# A nanobody meets a helical patch

A phenylalanine sits on a helix of our target, with leucines, tyrosines and charged side chains for company. The target is a regulator of ribonuclease activity B domain-containing protein from Bacteroidota, possibly just one domain of it. Everything said here about structures and binding comes from computation, not measurement.

Target sequence: MQTDLTQLKSIFIKMNEDGFDTKSSLKWSFYFIDTRKDKLELLFRELKDYNYVIEKFDFNKDDEWVLQVSKIDSLTPEKLHKRNIAFNELADFYDAKLYDGWDVEKL

Starting nanobody: QLQLVESGGGLVQAGGSLRLSCTASGSVYAMGWFRQGPGKEREFVAYIRWSSGSTYYADSVKGRFTISRDNAKNTLYLQMNSLKSEDTAVYYCAAVDADVPFLVVWGKGTRVTVSS

Predicted starting complex, target first:
């Protein structure tokens, strides 16, 4: 996943305009993709130790596994940018196809 | 910050064996080996989860390479057997830091050359 701090700052401004309170706790989701479930399970074992939970873990019609994990957190553009960089590296370490991105929802 | 010190690279004939080592300066969650051949992207070789010893291998090295660890020495190993010319690469040690969430640290690499 490509990540750009200036772009994230603009996204956070837009989110606040659309009624998200980005300074509050929100439910942040993160998506990992691979053709093999076992690689994503090993990646999740680490995420679990940092209080991430599985929201969804399904095999899609494109013959890929999609791991959606979530955490209730208070992120800034700077923190999310660092998280995106770290999750790209983590996907590479566990030999997952990619870290596909994030979304957020209100509690 | 976690640091990694690699050793064991060199020149070896096809069909031969070589053992790589990597010592970590601090606590690790997992460690692994990656490699980059001439003109190629860096590719995964193997990793080991530090606490359990669970291993995972790239298909291209299964049955030929063995990853292992020595907890007392905080050291990762890669035993490479039945080496092929396509195994020629710079081999990188990598670690997931146990104390800094999601931090991956990379070694400087050690060169392995497999001659015909």
């Amino acid at each position: 996943m490509q990540t750009d701090l200036t772009q994230l700052k603009s996204i956070f401004i837009k989110m606040n305009e659309d009624g998200f309170d980005t300074k509050s706790s929100l439910k942040w989701s993160f998506y990992f993709i691979d053709t093999r479930k076992d690689k994503l399970e090993l990646l999740f074992r680490e995420l679990k130790d940092y209080n991430y939970v599985i929201e969804k873990f399904d095999f899609n019609k494109d013959d890929e596994w999609v791991l959606q994990v979530s955490k209730i957190d208070s992120l800034t553009p700077e923190k999310l940018h660092k998280r995106n960089i770290a999750f790209n590296e983590l996907a590479d370490f566990y030999d997952a196809k990619l870290y596909d991105g994030w979304d957020v929802e209100k509690l | 910050q976690l640091q990694l010190v690699e050793s064991g690279g060199g020149l070896v004939q096809a069909g031969g064996s070589l053992r790589l080592s990597c010592t970590a300066s601090g606590s690790v969650y997992a460690m692994g080996w990656f490699r980059q051949g001439p003109g190629k992207e860096r590719e995964f070789v193997a990793y080991i989860r530090w606490s359990s010893g669970s291993t995972y291998y790239a298909d291209s090295v299964k049955g030929r390479f063995t990853i292992s660890r020595d907890n007392a020495k905080n050291t990762l190993y890669l035993q490479m057997n039945s080496l092929k010319s396509e195994d020629t690469a710079v081999y990188y040690c990598a670690a997931v830091d146990a104390d800094v969430p999601f931090l991956v640290v990379w070694g400087k690499g050690t060169r392995v050359t497999v001659s015909s």

Numbering runs sequentially along each chain and follows no antibody scheme. That phenylalanine is target F93, initially surrounded by binder A30, F34, Y47, A94, V96 and V104. Each mutant is made from the current lead and compared with it, and its edits carry forward only if it takes the lead.

## 1. G32->F

Q: Binder G32 only grazes target F93. What happens with G32->F?

A: Computed binding goes down sharply, and no reliable bound arrangement emerges. There is probably no room for a ring where glycine had only a hydrogen.

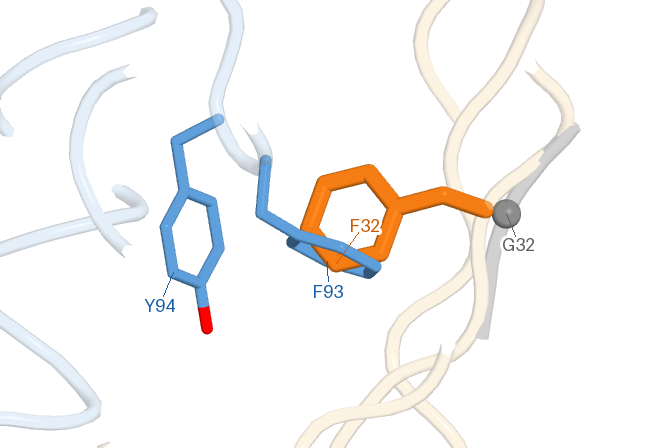
G32->F, overlaid on the earlier pose near target F93 and Y94, with the old residue gray, the new one orange and the target blue. Each close-up shows one of several predicted models, with close polar atoms joined by dashes; the text follows the consensus of the predictions, so the two can differ.

## 2. Y29->R and S54->Y

Q: Binder Y29 lies against target E46 and D49, hydrogen-bonding to D49 and the R45 backbone, while binder S54 brushes R45. How do Y29->R and S54->Y fare together?

A: They are predicted to improve binding, and this mutant becomes the current lead. R29 forms salt bridges with target E46 and D49, Y54 rests on target L42, and binder R49 gains polar links to target E46 and Y94. Charge pairing and leucine burial could both help, so neither edit alone gets the credit.

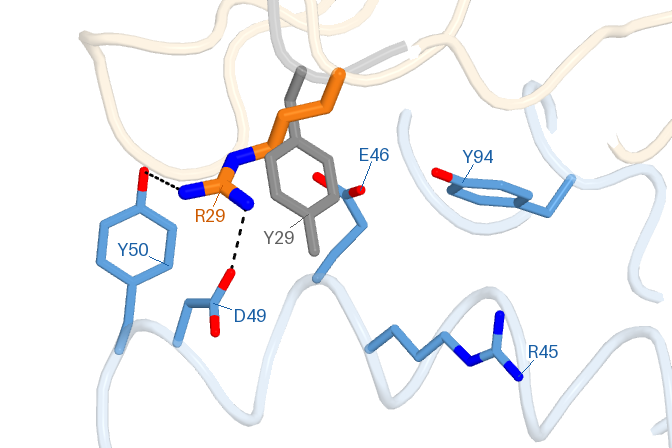
Y29->R among target R45, E46, D49 and Y50.

## 3. R49->F

Q: Binder R49 touches target L42, pairs with E46, hydrogen-bonds to Y94 and sits near the positive R45. What does R49->F do?

A: Predicted affinity is higher, so F49 joins the current lead. Its ring lies against target L42, R45 and Y94. Nonpolar packing and relief from charge repulsion apparently outweigh the lost polar bonds.

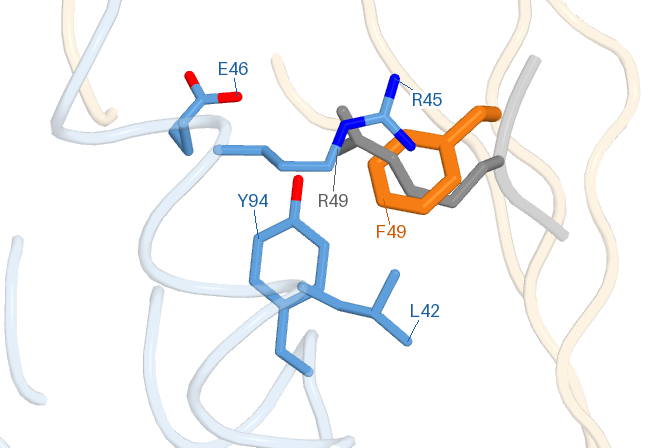
R49->F with target L42, R45, E46 and Y94.

## 4. R29->N and P101->F

Q: Binder R29 pairs with target E46 and D49, and binder P101 leans on target Y50. What follows from R29->N with P101->F?

A: The mutant is predicted to bind far more weakly. N29 has only a hydrogen bond to target E46, while F101 reaches target Y50 and R83, and binder D59 pairs with target R36. Losing the R29 salt bridges may be costly, but so may losing proline's rigidity.

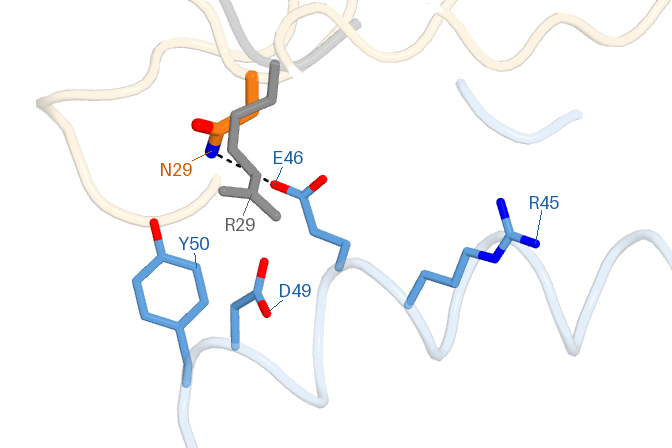
R29->N near target R45, E46, D49 and Y50.

## 5. V96->I

Q: Binder V96 rests against target F93. Does the extra carbon of V96->I matter?

A: Computed binding is about unchanged. I96 touches target E46, F93 and Y94, but binder F49 leaves target R45, so gains and losses may cancel.

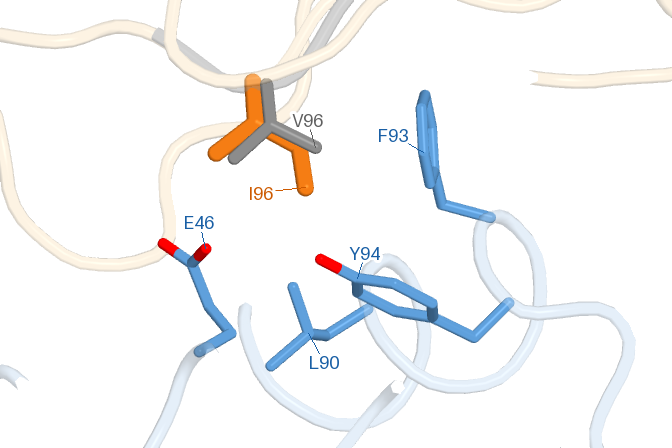
V96->I beside target E46, L90, F93 and Y94.

## 6. F49->L and V96->Y

Q: Binder F49 covers target L42, R45 and Y94, and binder V96 meets target F93. What about F49->L with V96->Y?

A: Predicted affinity is much lower. L49 hardly reaches target L42 and Y94. Y96 contacts target E46, L90 and F93, but binder V104 loses L90. Leucine may underfill one spot while tyrosine crowds another, though their effects cannot be separated.

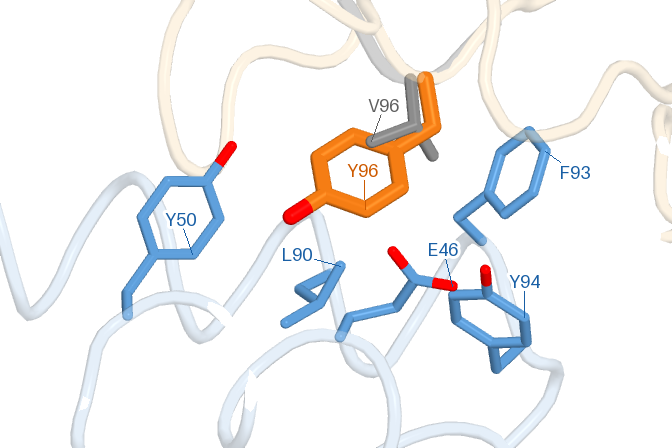
V96->Y among target E46, L90, F93 and Y94.

## 7. M31->A and Y54->S

Q: Binder M31 skims target F93, and binder Y54 lies on target L42. What comes of M31->A with Y54->S?

A: The mutant scores about level with the current lead, which keeps M31 and Y54. A31 still skims F93, and S54 has no lasting target contact. The tyrosine's contact looks dispensable here, unless the alanine compensates.

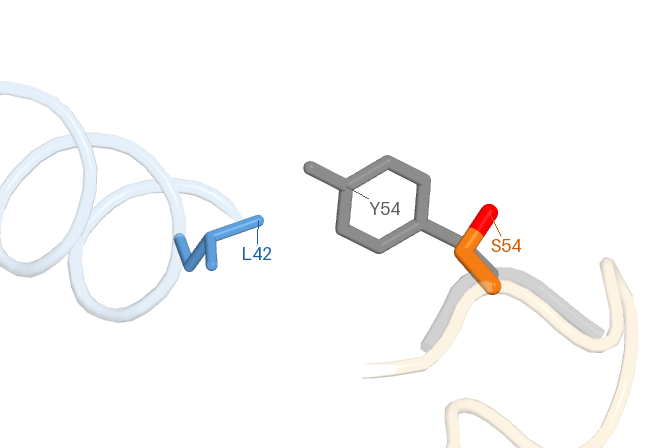
Y54->S next to target L42.

## 8. R29->Y and P101->E

Q: Again binder R29 bridges target E46 and D49, and binder P101 meets target Y50. How does R29->Y with P101->E compare?

A: Predicted affinity holds roughly steady. Y29 lies against target E46 and hydrogen-bonds to D49 and the R45 backbone, while E101 keeps the Y50 contact. Tyrosine's reach and hydrogen bonds may stand in for the salt bridges, and proline seems not to be essential.

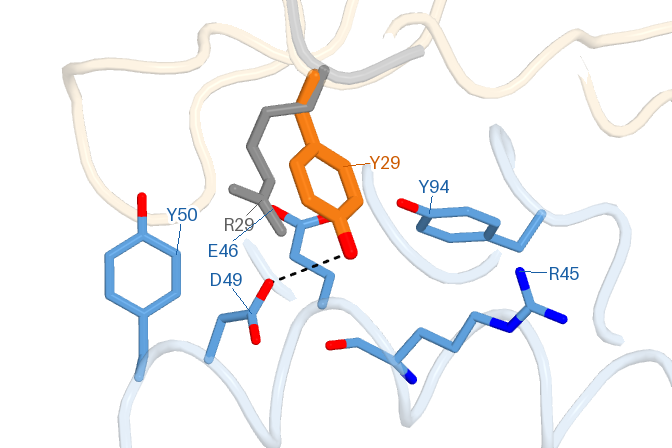
R29->Y facing target R45, E46, D49 and Y50.

## 9. V104->W

Q: Binder V104 sits against target E89, L90 and F93. What is the effect of V104->W?

A: It is predicted to impair binding severely, and the nanobody cannot be placed with confidence. The bulky indole probably cannot fit where valine meets the helix.

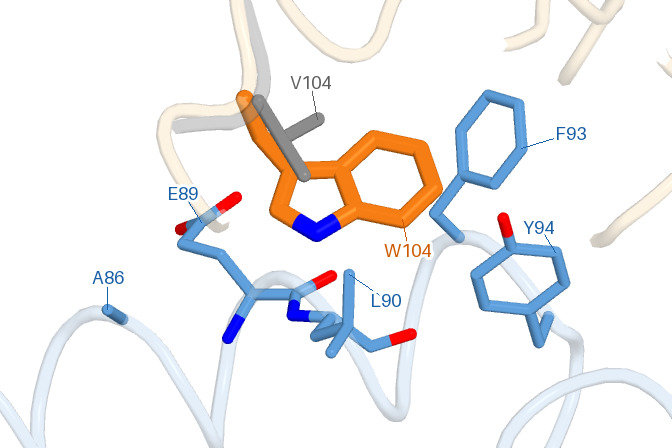
V104->W, overlaid on the earlier pose beside target A86, E89, L90 and F93.

## 10. F102->Y

Q: Binder F102 nestles among target L47, Y50, Y52, R83 and F87. What does the hydroxyl of F102->Y change?

A: Computed binding stays about the same. Y102 keeps those neighbours, adds target L90 and hydrogen-bonds to target Y52. The new bond may only repay the cost of taking the hydroxyl out of water.

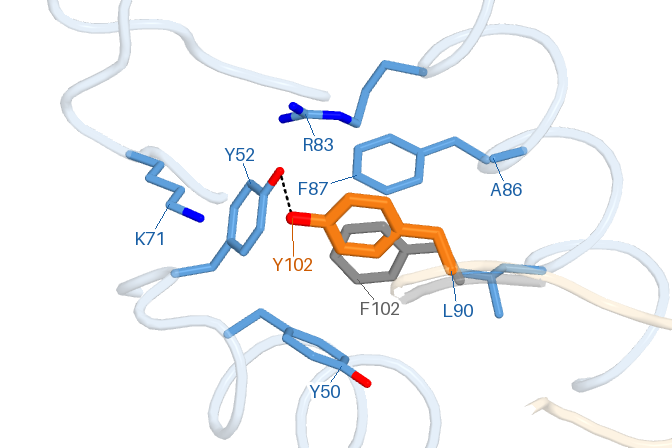
F102->Y among target Y50, Y52, R83, F87 and L90.

## 11. A30->W

Q: The methyl group of binder A30 touches target F93. How does A30->W fare?

A: It scores far below the current lead, with no trustworthy model of the complex. A side chain this large likely holds the surfaces apart.

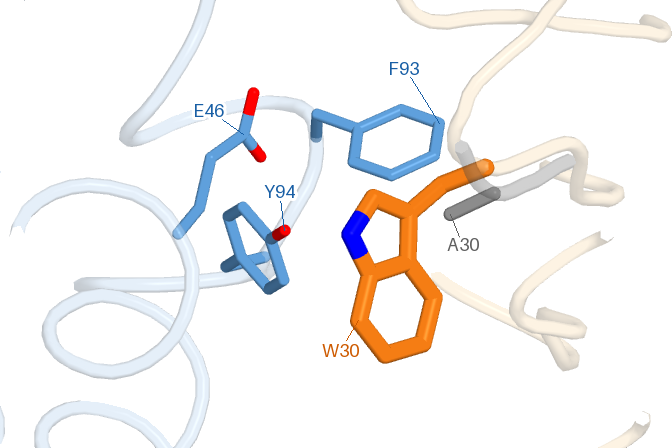
A30->W near target E46, F93 and Y94.

## 12. A30->V

Q: Take the same contact between binder A30 and target F93. What about A30->V?

A: Predicted affinity hardly moves. V30 still meets F93, although binder F49 loses target Y94. The position seems to tolerate modest growth without rewarding it.

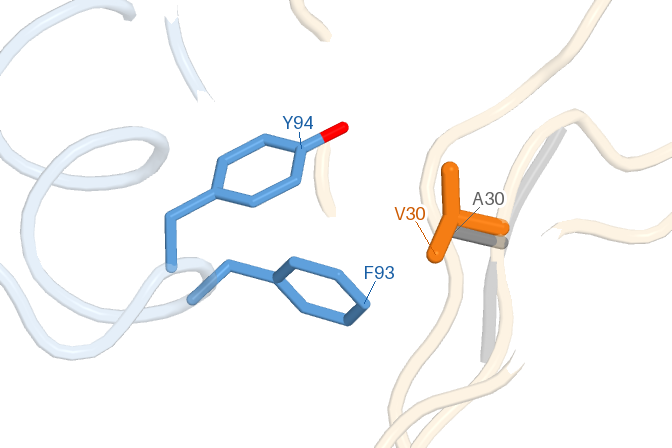
A30->V beside target F93 and Y94.

## 13. F102->M

Q: The ring of binder F102 contacts target L47, Y50, Y52, R83 and F87. What happens with F102->M?

A: Computed binding goes down. M102 keeps target Y50, Y52 and F87 and gains L90, but lets go of L47 and R83. A flexible chain probably fills this aromatic pocket less well than a flat ring.

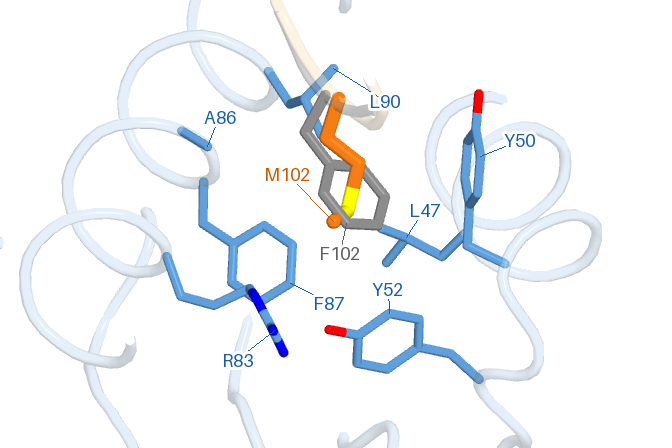
F102->M with target L47, Y50, Y52, R83, F87 and L90.

## 14. Y47->A

Q: Binder Y47 lies across target F93 and Y94. What does Y47->A bring?

A: The mutant is predicted to bind more weakly. A47 makes no consistent target contact, binder R29 loses its salt bridge to target E46, and binder F49 leaves target R45. The tyrosine may both cover the aromatic patch and steady its neighbours.

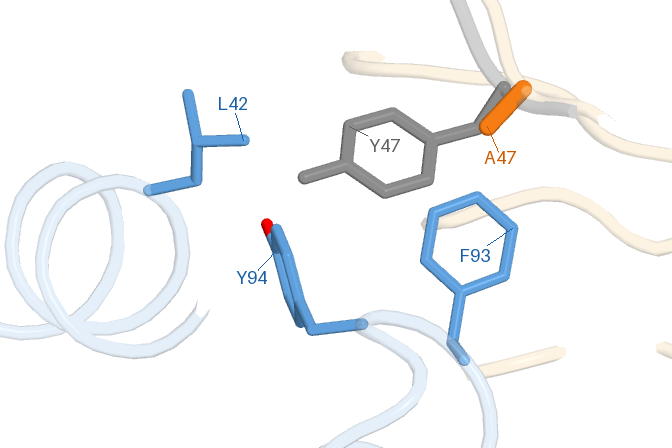
Y47->A opposite target L42, F93 and Y94.

## 15. S52->D

Q: Binder S52 has no lasting contact with the target. Does S52->D make a difference?

A: Computed binding goes up, and D52 enters the current lead. It forms a salt bridge with target R45, while binder V96 gains target Y94. The likely benefit is a negative partner for that arginine.

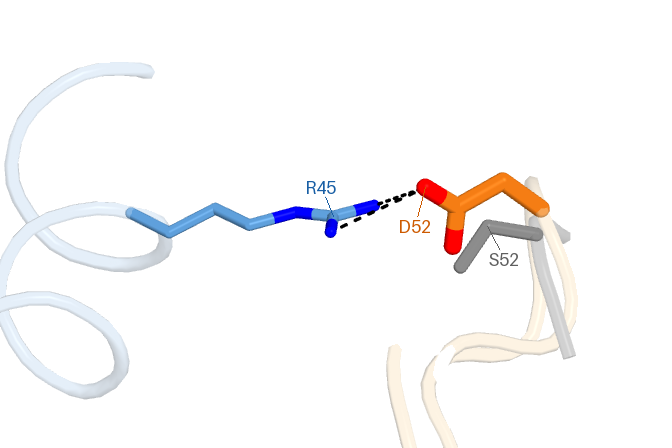
S52->D near target R45.

## 16. R29->H

Q: Binder R29 now touches target Y50 as well as pairing with E46 and D49. How does R29->H compare?

A: Predicted affinity is lower. H29 hydrogen-bonds to both acids, but contacts shift elsewhere, with binder A30 losing target F93 and binder F34 losing target D92. Mostly neutral and fairly short, histidine may offer neither arginine's charge nor tyrosine's reach.

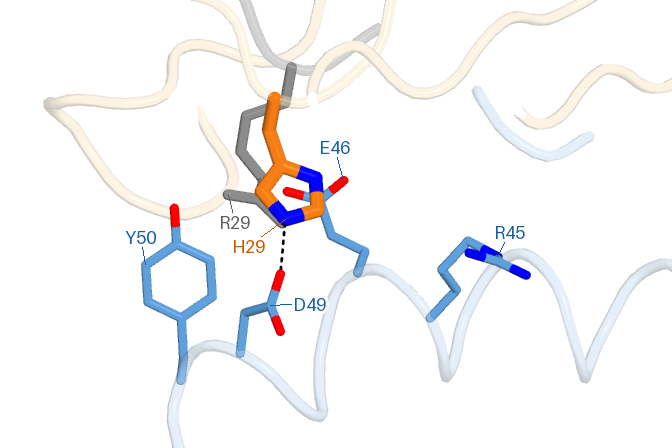
R29->H beside target R45, E46, D49 and Y50.

## 17. D52->I

Q: Binder D52 pairs with target R45. What follows from D52->I?

A: The edit is predicted to impair binding. I52 only brushes R45, and the missing salt bridge is the likely cost.

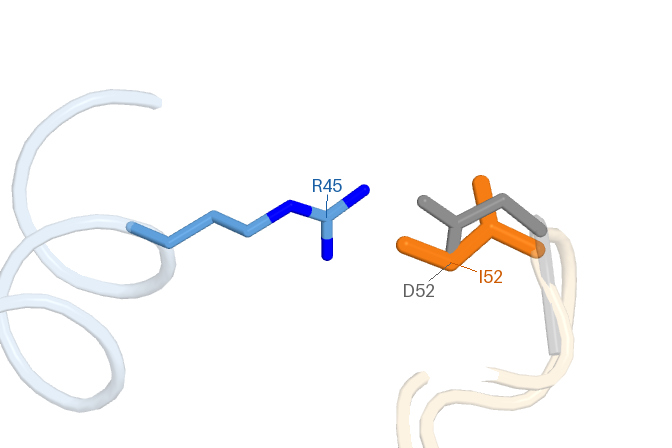
D52->I next to target R45.

## 18. D52->L

Q: Starting again from binder D52 paired with target R45, what does D52->L do?

A: This mutant is predicted to bind much more weakly. L52 scarcely reaches R45, and binder R29 loses its salt bridge to target E46. Binder F34 and V96 also lose target D92 and Y94, respectively. These wider losses may explain the larger drop, but the contacts do not show why leucine disturbs more than isoleucine.

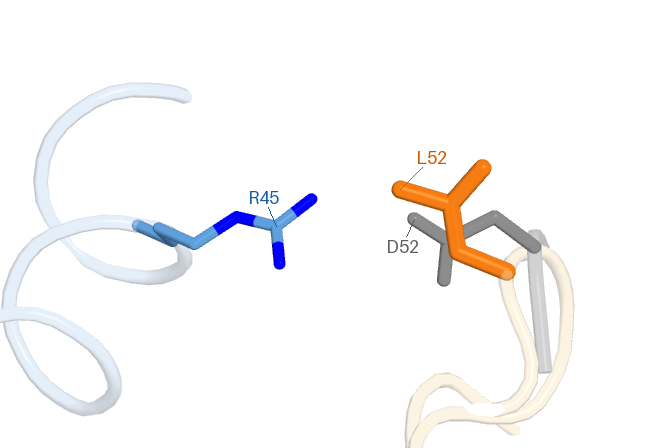
D52->L next to target R45.

## 19. A30->M and F102->Y

Q: Binder A30 meets target F93, and binder F102 sits among target L47, Y50, Y52, R83 and F87. What comes of A30->M with F102->Y?

A: The pair scores below the current lead. M30 reaches target F93 and Y94, and Y102 adds target A86, L90 and a hydrogen bond to Y52. However, binder F49 and V96 lose target Y94, and binder F34 loses target D92. Since F102->Y alone is neutral in an earlier lead, crowding by methionine is the likelier cause.

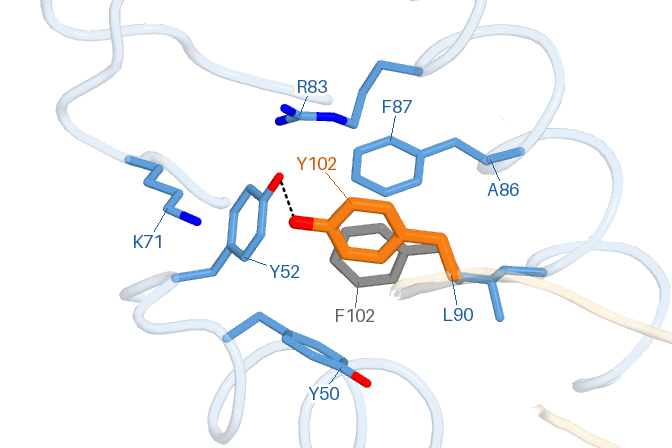
F102->Y with target Y50, Y52, R83, A86, F87 and L90.

## What this target wants

The best design carries Y29->R, R49->F, S52->D and S54->Y. It is predicted to bind far more tightly than the starting nanobody, with a confidently modelled interface.

Final sequence: QLQLVESGGGLVQAGGSLRLSCTASGSVRAMGWFRQGPGKEREFVAYIFWSDGYTYYADSVKGRFTISRDNAKNTLYLQMNSLKSEDTAVYYCAAVDADVPFLVVWGKGTRVTVSS

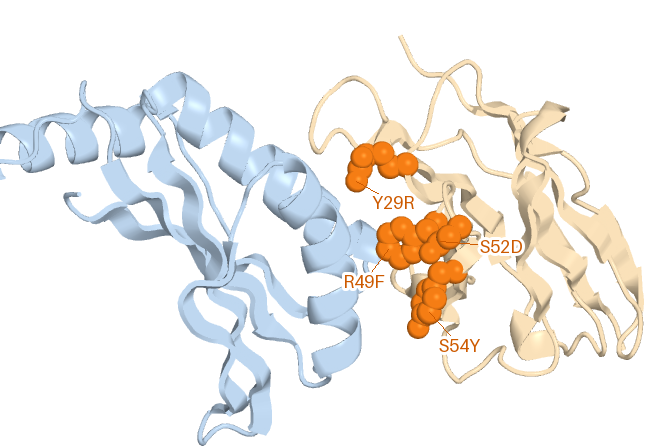
The final complex, with the target pale blue, the binder pale orange and side chains that differ from the start as orange spheres.

The predictions favor aromatic rings on the target's nonpolar patches: binder Y47 and F49 over the surface formed by target L42, F93 and Y94, and phenylalanine or tyrosine at binder 102 beside target Y50, Y52 and F87. Binder Y54 also covers target L42, though its own contribution is uncertain.

Around those patches, they favor complementary charge. Aspartate at binder 52 suits target R45, where isoleucine and leucine lower predicted affinity. Arginine at binder 29 suits target E46 and D49, with tyrosine a plausible alternative and histidine a poorer one.

Close to target F93, they favor compact binder residues: glycine at 32, alanine or valine at 30, valine or isoleucine at 96, and valine at 104. Large side chains are best avoided there, since every mutant that introduces one has lower computed binding, even when the new residue touches more of the target.